# Reshaping a minibinder against a LysR substrate-binding domain

Our starting design is an 83-residue minibinder with three helices and a short strand. It lies across its target, a LysR substrate binding domain-containing protein from Myxococcota. Nothing here was tested at the bench: the structures and every effect on binding are model predictions.

Here is the target: MVSVRLTDSFRFIVVGAPGYLDKHGTPEHPEDLLHHECLTFRSDTTGSLYAWELERGRRTWRVPVRGSLVVNDGLFCTAWAEQGLGLAYVMEPLVKEQLRTGSLRRVLEPYAADVPGFFLYSPSRAQSSAPLRLFVATIRELTAKPGAAKMKT

And here is the starting binder: QKSLKKYEKSEKIYEKLKKEYEEILKNIEPGPSGKSSKDKKELPLEKFKSFARRVIKKLLERFKEAIENGDDEEDFEDFLKNN

Predicted structure:
Amino acid sequence: MVSVRLTDSFRFIVVGAPGYLDKHGTPEHPEDLLHHECLTFRSDTTGSLYAWELERGRRTWRVPVRGSLVVNDGLFCTAWAEQGLGLAYVMEPLVKEQLRTGSLRRVLEPYAADVPGFFLYSPSRAQSSAPLRLFVATIRELTAKPGAAKMKT
Amino acid sequence: QKSLKKYEKSEKIYEKLKKEYEEILKNIEPGPSGKSSKDKKELPLEKFKSFARRVIKKLLERFKEAIENGDDEEDFEDFLKNN
Repeated sequence: MVSVRLTDSFRFIVVGAPGYLDKHGTPEHPEDLLHHECLTFRSDTTGSLYAWELERGRRTWRVPVRGSLVVNDGLFCTAWAEQGLGLAYVMEPLVKEQLRTGSLRRVLEPYAADVPGFFLYSPSRAQSSAPLRLFVATIRELTAKPGAAKMKT
Repeated sequence: QKSLKKYEKSEKIYEKLKKEYEEILKNIEPGPSGKSSKDKKELPLEKFKSFARRVIKKLLERFKEAIENGDDEEDFEDFLKNN
């Protein structure tokens, strides 16, 4: 059994479109999310909505966010947020273009949740499985930070 | 007859790959966190798995198209070596 790093460390952040924020205000504390439209994610197991996880220092918040839209698909979630339909909780590397163009703006940035990376535990890593290598390479490419050192190995 | 045997073999390879990728999803975990090793990252993990599942679906469709278009496994391995 070996562990394979799938991603570098990155953050989960809260984002919103400028138009949404102009109309509804910008949240300044995690609990402010309870007064916003949030694009939620539903558990297939319990049927309940997942809380949004924020942190600062050693403190953590699990905010039971609400909204009129349940959007488990990450692409639709990002697209709906760009349309100003609510705030989204997203993997920062996956919205770098939207942040660059300003179609989405970071909010609650001091409370962003740090993820030290996601790992795959695999007994067959040493067997040079081509499908596994392609999956790992693709994930690493899609989650790489801008300007990071090249991963030529 | 030869075409049918090649199709049947390619379907077995595809199903083996699909099962392998499904097992991969089960074995994804967040790394240890020095701040809150006791706190679980529930939504982050589920969002990452949803993203990974989409990547897997795209990879499987590309592989299926390569098999159905008559590409051999050497072309697939060459693709992987150049990435």

The binder's first helix leans on target P131 and F135, and its strand pairs with the backbone of target G117, F119 and Y121. The second helix sets L43 and K47 against target aromatics, and F48 and F51 into a hydrophobic patch around target M91 and I139. The third helix reaches target L134.

We compare each mutant with the reference, the best design up to that point. Substitutions are always in the binder.

## N27S/K35F/E42Q/L45T

N27S/K35F/E42Q/L45T is predicted to be tolerated. S27 keeps the backbone pairing with target Y121, and T45 still meets target F118. F35 gives up the salt bridge to target D114, while Q42 turns the one with target R62 into a hydrogen bond. Neither bridge looks essential. We keep the starting design.

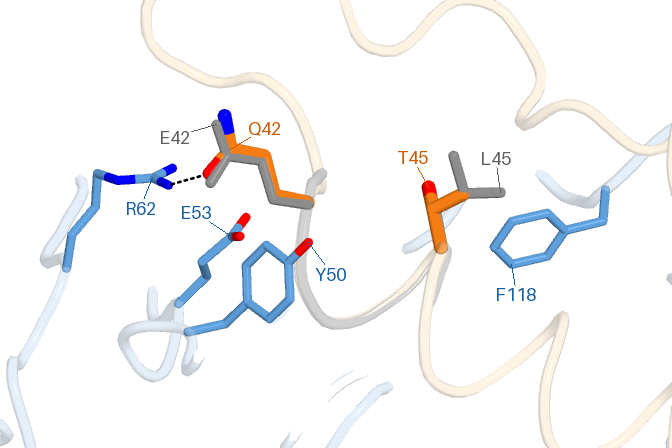
E42Q and L45T with target Y50, E53, R62 and F118; in close-ups, old side chains are gray, new ones orange and target residues blue. Here and below, any dashes link polar atoms that lie close in one sampled model; a bond that most other predictions lack is treated as absent in the text.

## E29K/P30L/K40Q/K47Q

With E29K/P30L/K40Q/K47Q, predicted affinity is about unchanged. Position 29 pairs with target F119 through its backbone, which survives the charge reversal. L30 extends from target F118 to V115 and P116, and Q40 drifts clear. Q47 retains lysine's contacts with target F12, F41 and Y89, suggesting that the charge there is dispensable.

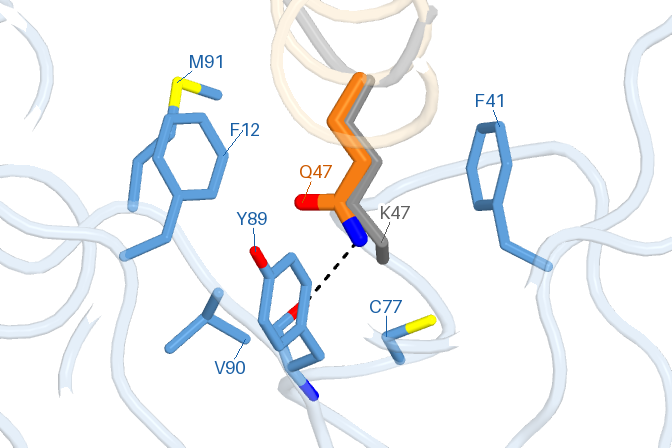
K47Q with target F12, F41 and Y89.

## N27P/K41N/K47F/F48W

N27P/K41N/K47F/F48W is predicted to be severely damaging. P27 preserves the strand pairing, but N41 loses the salt bridge to target E55. F47 leaves target F41 and Y89, forfeiting a backbone hydrogen bond. W48 touches the same residues as phenylalanine, so crowding by its larger ring is only a guess.

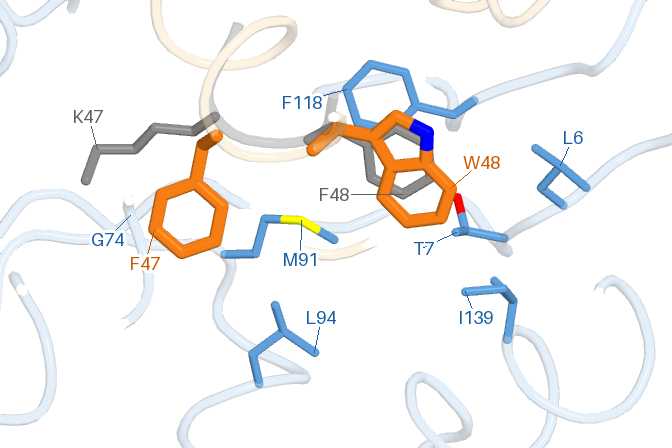
K47F and F48W with target L6, T7, G74, M91, F118 and I139.

## D39E/P44M/D71K

D39E/P44M/D71K is superior by the score. D39 only grazed the target; one carbon longer, E39 forms a salt bridge with target R62, hydrogen-bonds to the A51 backbone and rests against Y50. Flexible M44 keeps target F12 and trades Y89 for V115. Position 71 stays off the interface. Extra reach may help, though we cannot divide the credit. This becomes the reference.

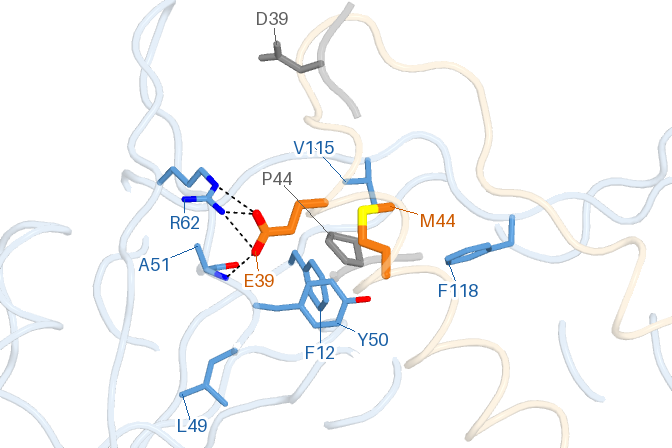
P44M and D39E with target F12, Y50, A51, R62 and V115.

## S37E/L43I/E77R

Predicted affinity is lower for S37E/L43I/E77R. E37 loses serine's hydrogen bond to target E53, and branched I43 no longer reaches target F41. In the reference, E77 pairs with target R133 and touches L134; arginine, now a like charge, does neither. Any of these losses could contribute.

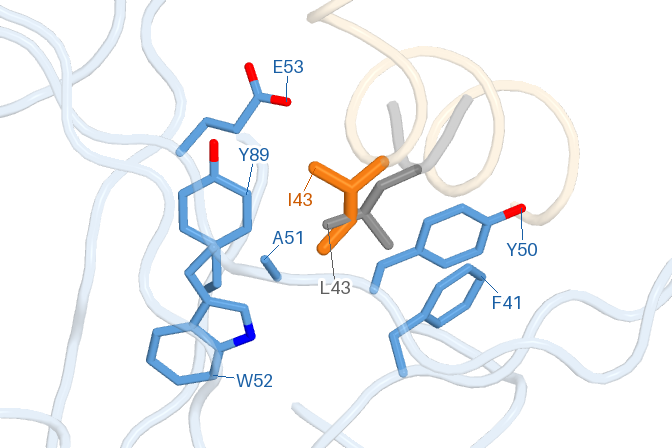
L43I with target F41, Y50 and Y89.

## E42D/A52N/I56Y

E42D/A52N/I56Y is far inferior by the score. D42 still meets target Y50. But A52 and I56 both lay against target F135, whereas polar N52 hardly reaches it and bulky Y56 has no stable partner. That ring probably prefers nonpolar neighbours that fit closely around it.

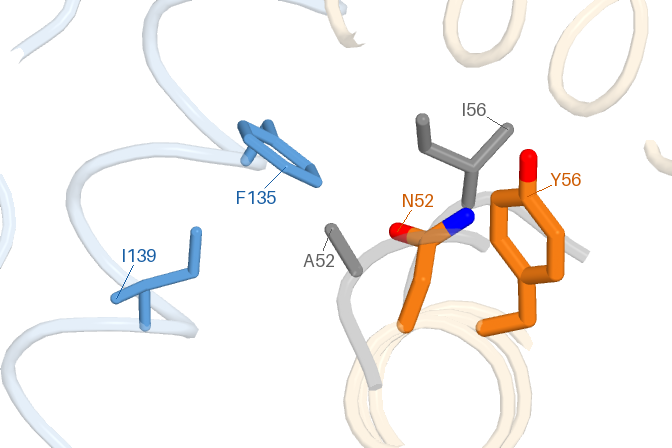
A52N and I56Y with target F135 and I139.

## Y21V/E46M/F51Y/F76Y

For Y21V/E46M/F51Y/F76Y, predicted affinity is much lower. Short V21 loses tyrosine's contacts with target P131 and F135, including a hydrogen bond. Y51 brings a hydroxyl into a hydrophobic patch and lets go of target L142 and T143. M46 gains target N72 and D73, and Y76 gains P131, but these apparently cannot compensate.

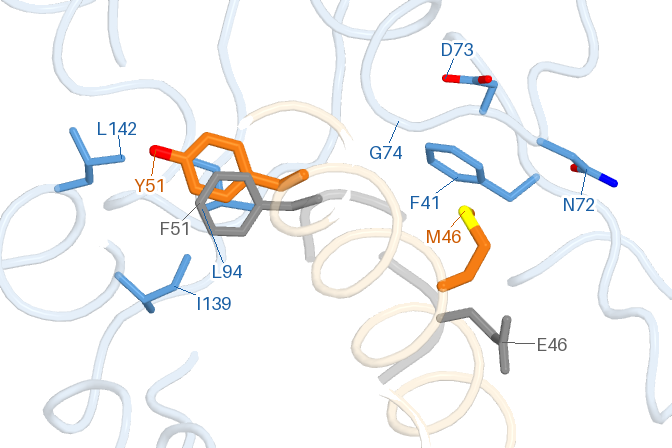
E46M and F51Y with target F41, N72, D73, L94, I139 and L142.

## E20M/M44Y/F51L

E20M/M44Y/F51L is predicted to be strongly damaging. M20 exchanges a hydrogen bond to target S129 for contact with F135. Y44 adds target F118, while binder F48 loses target M91. L51 gains M91 but releases target I139 and L142. This mutant alone cannot tell us which change matters.

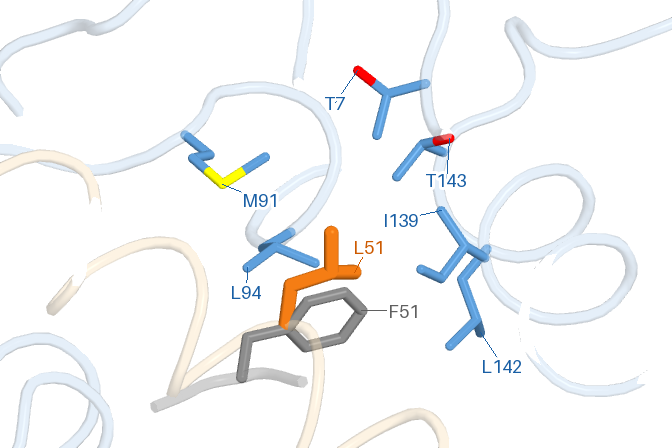
F51L with target M91, L94, I139, L142 and T143.

## E39L/L45V/K47M/F51L

E39L/L45V/K47M/F51L is level with the reference by the score. L39 abandons target R62 for E53, E55 and A113, V45 recedes from target F118, and M47 lies against target F12, F41 and Y89. Notice L51, now touching target M91, L94 and I139. Leucine can serve here, so the previous drop probably involved its companion substitutions.

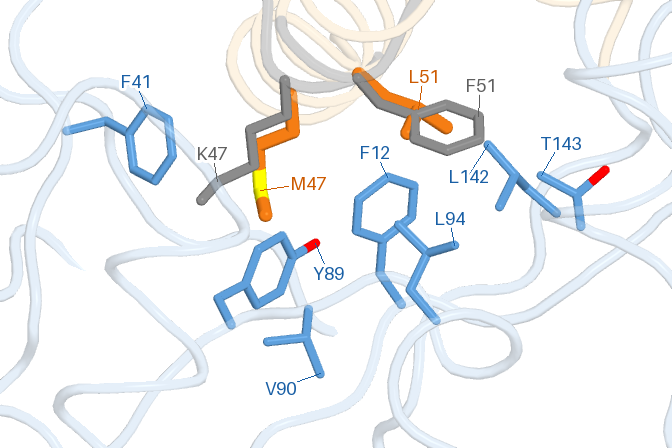
F51L and K47M with target F12, F41, Y89, L94, L142 and T143.

## E39A/M44F/F48V/R54P

Predicted affinity falls sharply with E39A/M44F/F48V/R54P. Small V48 retreats from target L6, T7, M91 and F118, and F44 swings toward the vacated space, leaving target F12. A39 loses its salt bridge. P54 loses target D73 and L75, and proline may also distort the helix.

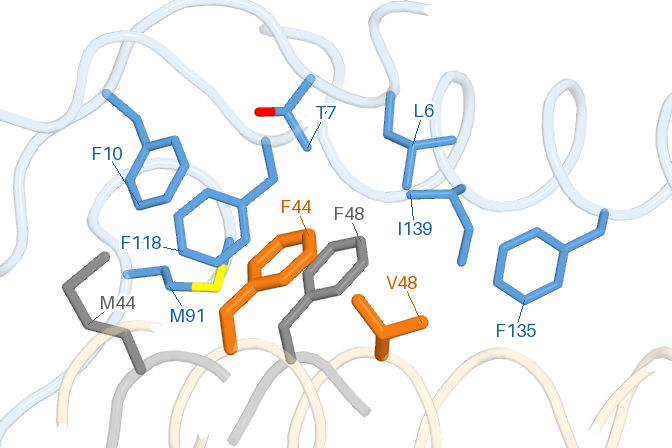
M44F and F48V with target L6, T7, M91, F118, F135 and I139.

## S37H/E42L/L45F/E77Y

S37H/E42L/L45F/E77Y is inferior by the score. L42 and F45 keep their partners, target Y50 and F118. H37 drops the hydrogen bond to target E53, and Y77 trades the R133 salt bridge for contact with target A130 and P131. Those polar losses are plausible causes.

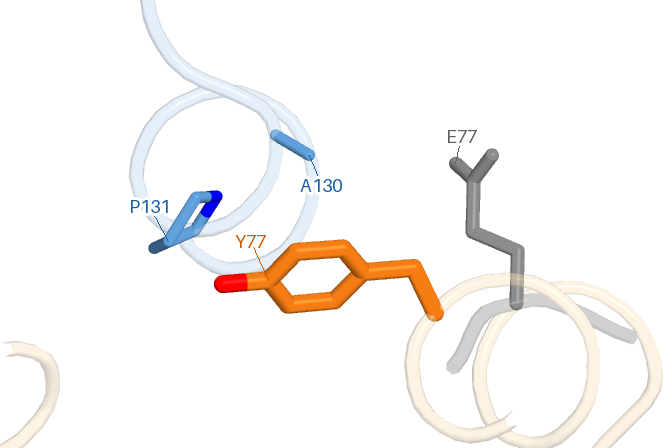
E77Y with target A130 and P131, the old binder laid onto the new pose.

## G31D/K40E/L45R/R54N

G31D/K40E/L45R/R54N is predicted to be tolerated. D31 keeps its backbone bond to target G117 and adds a salt bridge to R5. E40 hydrogen-bonds to target Y89 but sits near the like charge of E53. R45 largely leaves target F118, and N54 keeps target L75 without the D73 salt bridge. Gains and losses may cancel.

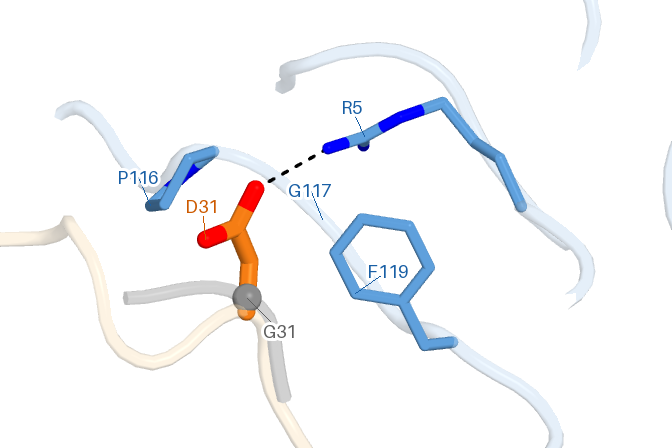
G31D with target R5, P116, G117 and F119.

## E29N/P32M/S37R

E29N/P32M/S37R leaves predicted affinity about where it was. N29 loses contact with target Y121 but stays paired with F119, and M32 merely brushes target P116. Unlike glutamate or histidine, R37 keeps a link to target E53, now a salt bridge, though it lies near positive R62. We stay with our reference.

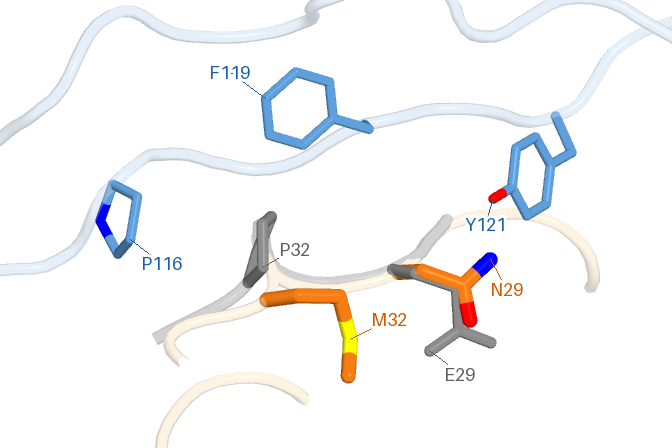
E29N and P32M with target P116, F119 and Y121.

## I28L/K47Q/E73L

I28L/K47Q/E73L is predicted to be damaging. I28 nestled among target L6, F118 and F135; leucine reaches only L120. Q47 now leaves target F12 and F41, and L73 makes no lasting contact. Since K47Q was tolerated earlier, I28L is a reasonable suspect, although the background differs too.

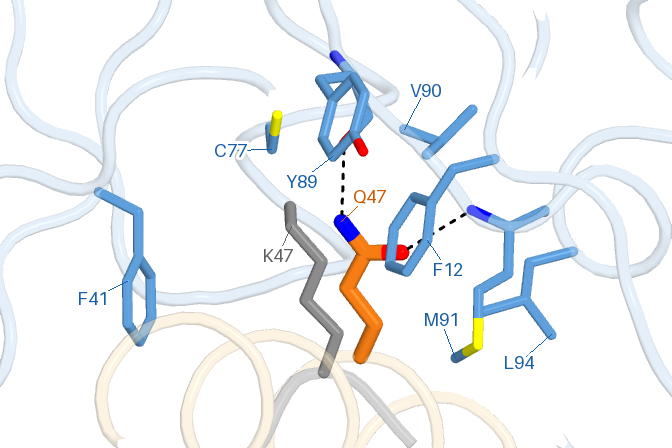
K47Q with target F12, F41, Y89, V90 and M91.

## K18Q/P30M/K40G/I56M

Predicted affinity is higher with K18Q/P30M/K40G/I56M. M30 covers target V115 and P116 as well as F118, and M56, unlike tyrosine, stays against target F135. G40 mostly releases target E53, and position 18 remains off the interface. Broader nonpolar contact may help, but L30 made the same contacts in a mutant that gained nothing. All four substitutions enter the reference.

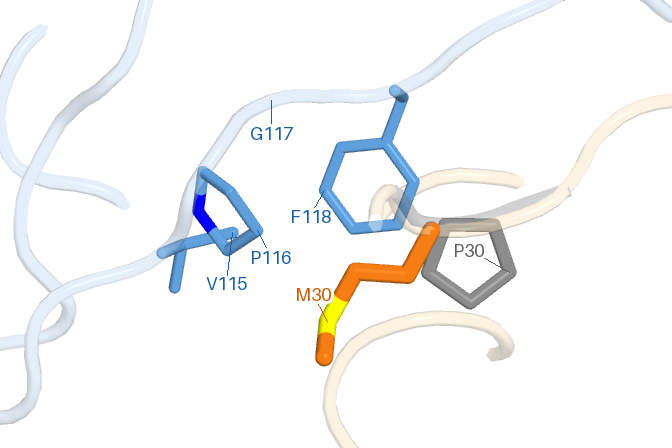
P30M with target V115, P116, G117 and F118.

## L43M/L45F/F51M/E77L

L43M/L45F/F51M/E77L is inferior to this new reference by the score. M43 adds target W52, and F45 keeps F118. However, M51 holds only target L94 and I139, releasing M91, L142 and T143, while L77 cannot pair with target R133. A less well-filled patch and a missing salt bridge could both count.

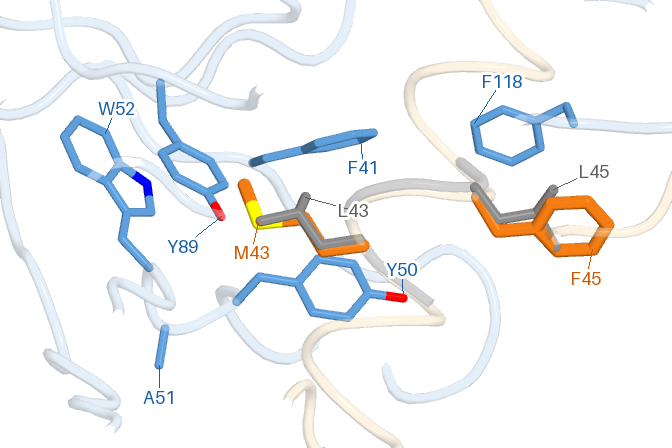
L43M and L45F with target F41, Y50, W52, Y89 and F118.

## S50K/K58L/L80Y

S50K/K58L/L80Y is predicted to be damaging. K50 replaces serine's hydrogen bond to the target N72 backbone with a salt bridge to D44 and contacts with F41 and N72. Position 58 stays clear of the target, and Y80 still meets target L134. The contacts offer no clear explanation.

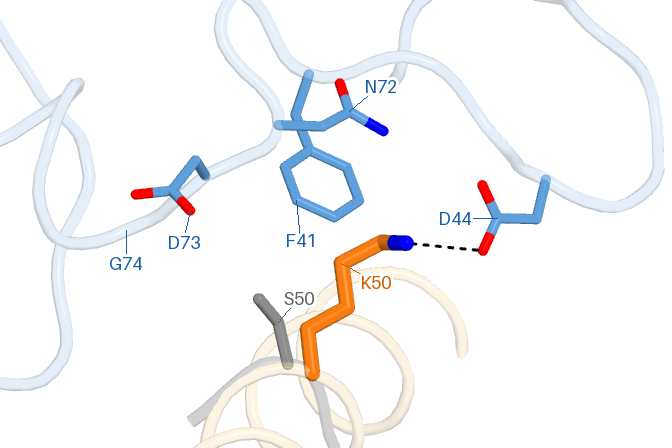
S50K with target F41, D44 and N72.

## M30E/R54L/V55P/L80Y

With M30E/R54L/V55P/L80Y, predicted affinity is lower. E30 keeps methionine's partners but puts a charge against nonpolar surface. L54 loses the salt bridge to target D73, and Y80 stays on L134. P55 gives up target F135, T138 and I139 for L142, and may bend the helix.

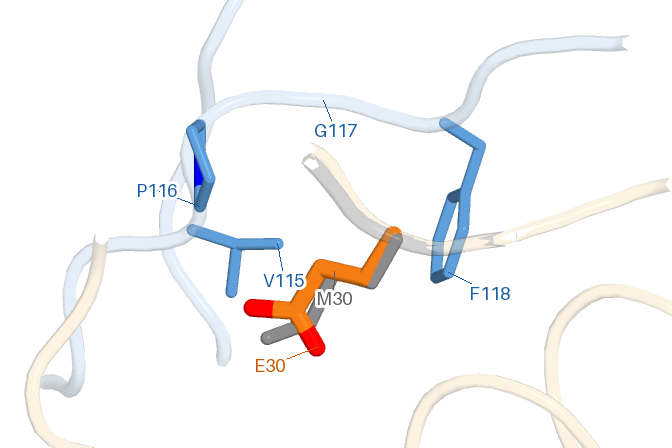
M30E with target V115, P116 and F118.

## S36R/E46K/F48T/F51D

S36R/E46K/F48T/F51D is far inferior by the score. R36 gains salt bridges to target E53 and E55, and K46 gains one to D44. Yet T48 retains only target F118, and D51 only L94. Peripheral charge pairs apparently cannot repay stripping the hydrophobic centre.

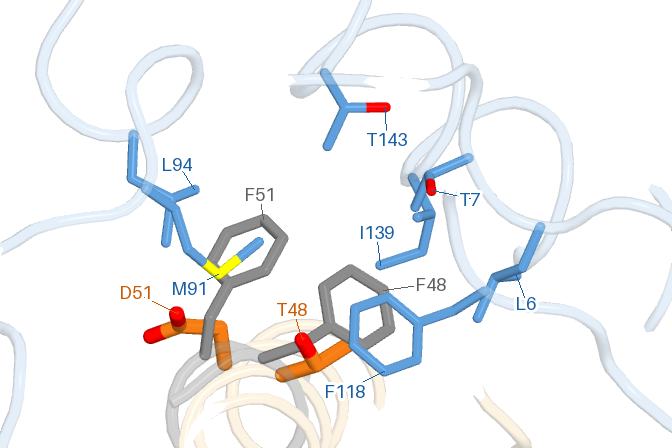
F48T and F51D with target L6, T7, M91, L94, F118, I139 and T143.

## The resulting design

Our best design combines D39E/P44M/D71K with K18Q/P30M/K40G/I56M. It is far superior to the start by the score, and its interface is predicted with confidence.

Its sequence is: QKSLKKYEKSEKIYEKLQKEYEEILKNIEMGPSGKSSKEGKELMLEKFKSFARRVMKKLLERFKEAIENGKDEEDFEDFLKNN

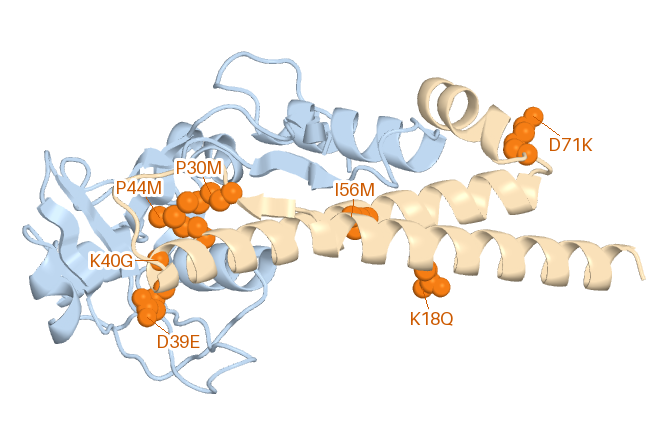
The whole final complex, target pale blue and binder pale orange, with side chains that differ from the start as orange spheres.

## What this target wants

Because substitutions came in groups, these lessons are inferences. The predictions favor a well-filled hydrophobic centre, with binder F48 against target L6, M91, F118 and I139, and F51 beside it. Every mutant that changed F48 fares much worse, while position 51 can accept leucine. Around target F135, they favor binder Y21, I28, A52, V55 and methionine or isoleucine at 56.

The binder's strand should keep its backbone pairing with target G117, F119 and Y121, though its side chains at 27, 29 and 31 have latitude. Methionine suits binder positions 30 and 44, near target V115. Position 47 appears to want a long, flexible chain along target F12, F41 and Y89, next to leucine at 43.

At the rim, the predictions favor keeping binder E77 opposite target R133, and a partner for target E53 at position 37. The salt bridges from binder E39 and R54 look replaceable. They disfavor prolines within the second helix at 54 or 55, small or polar residues in the hydrophobic centre, and giving up that centre for extra salt bridges.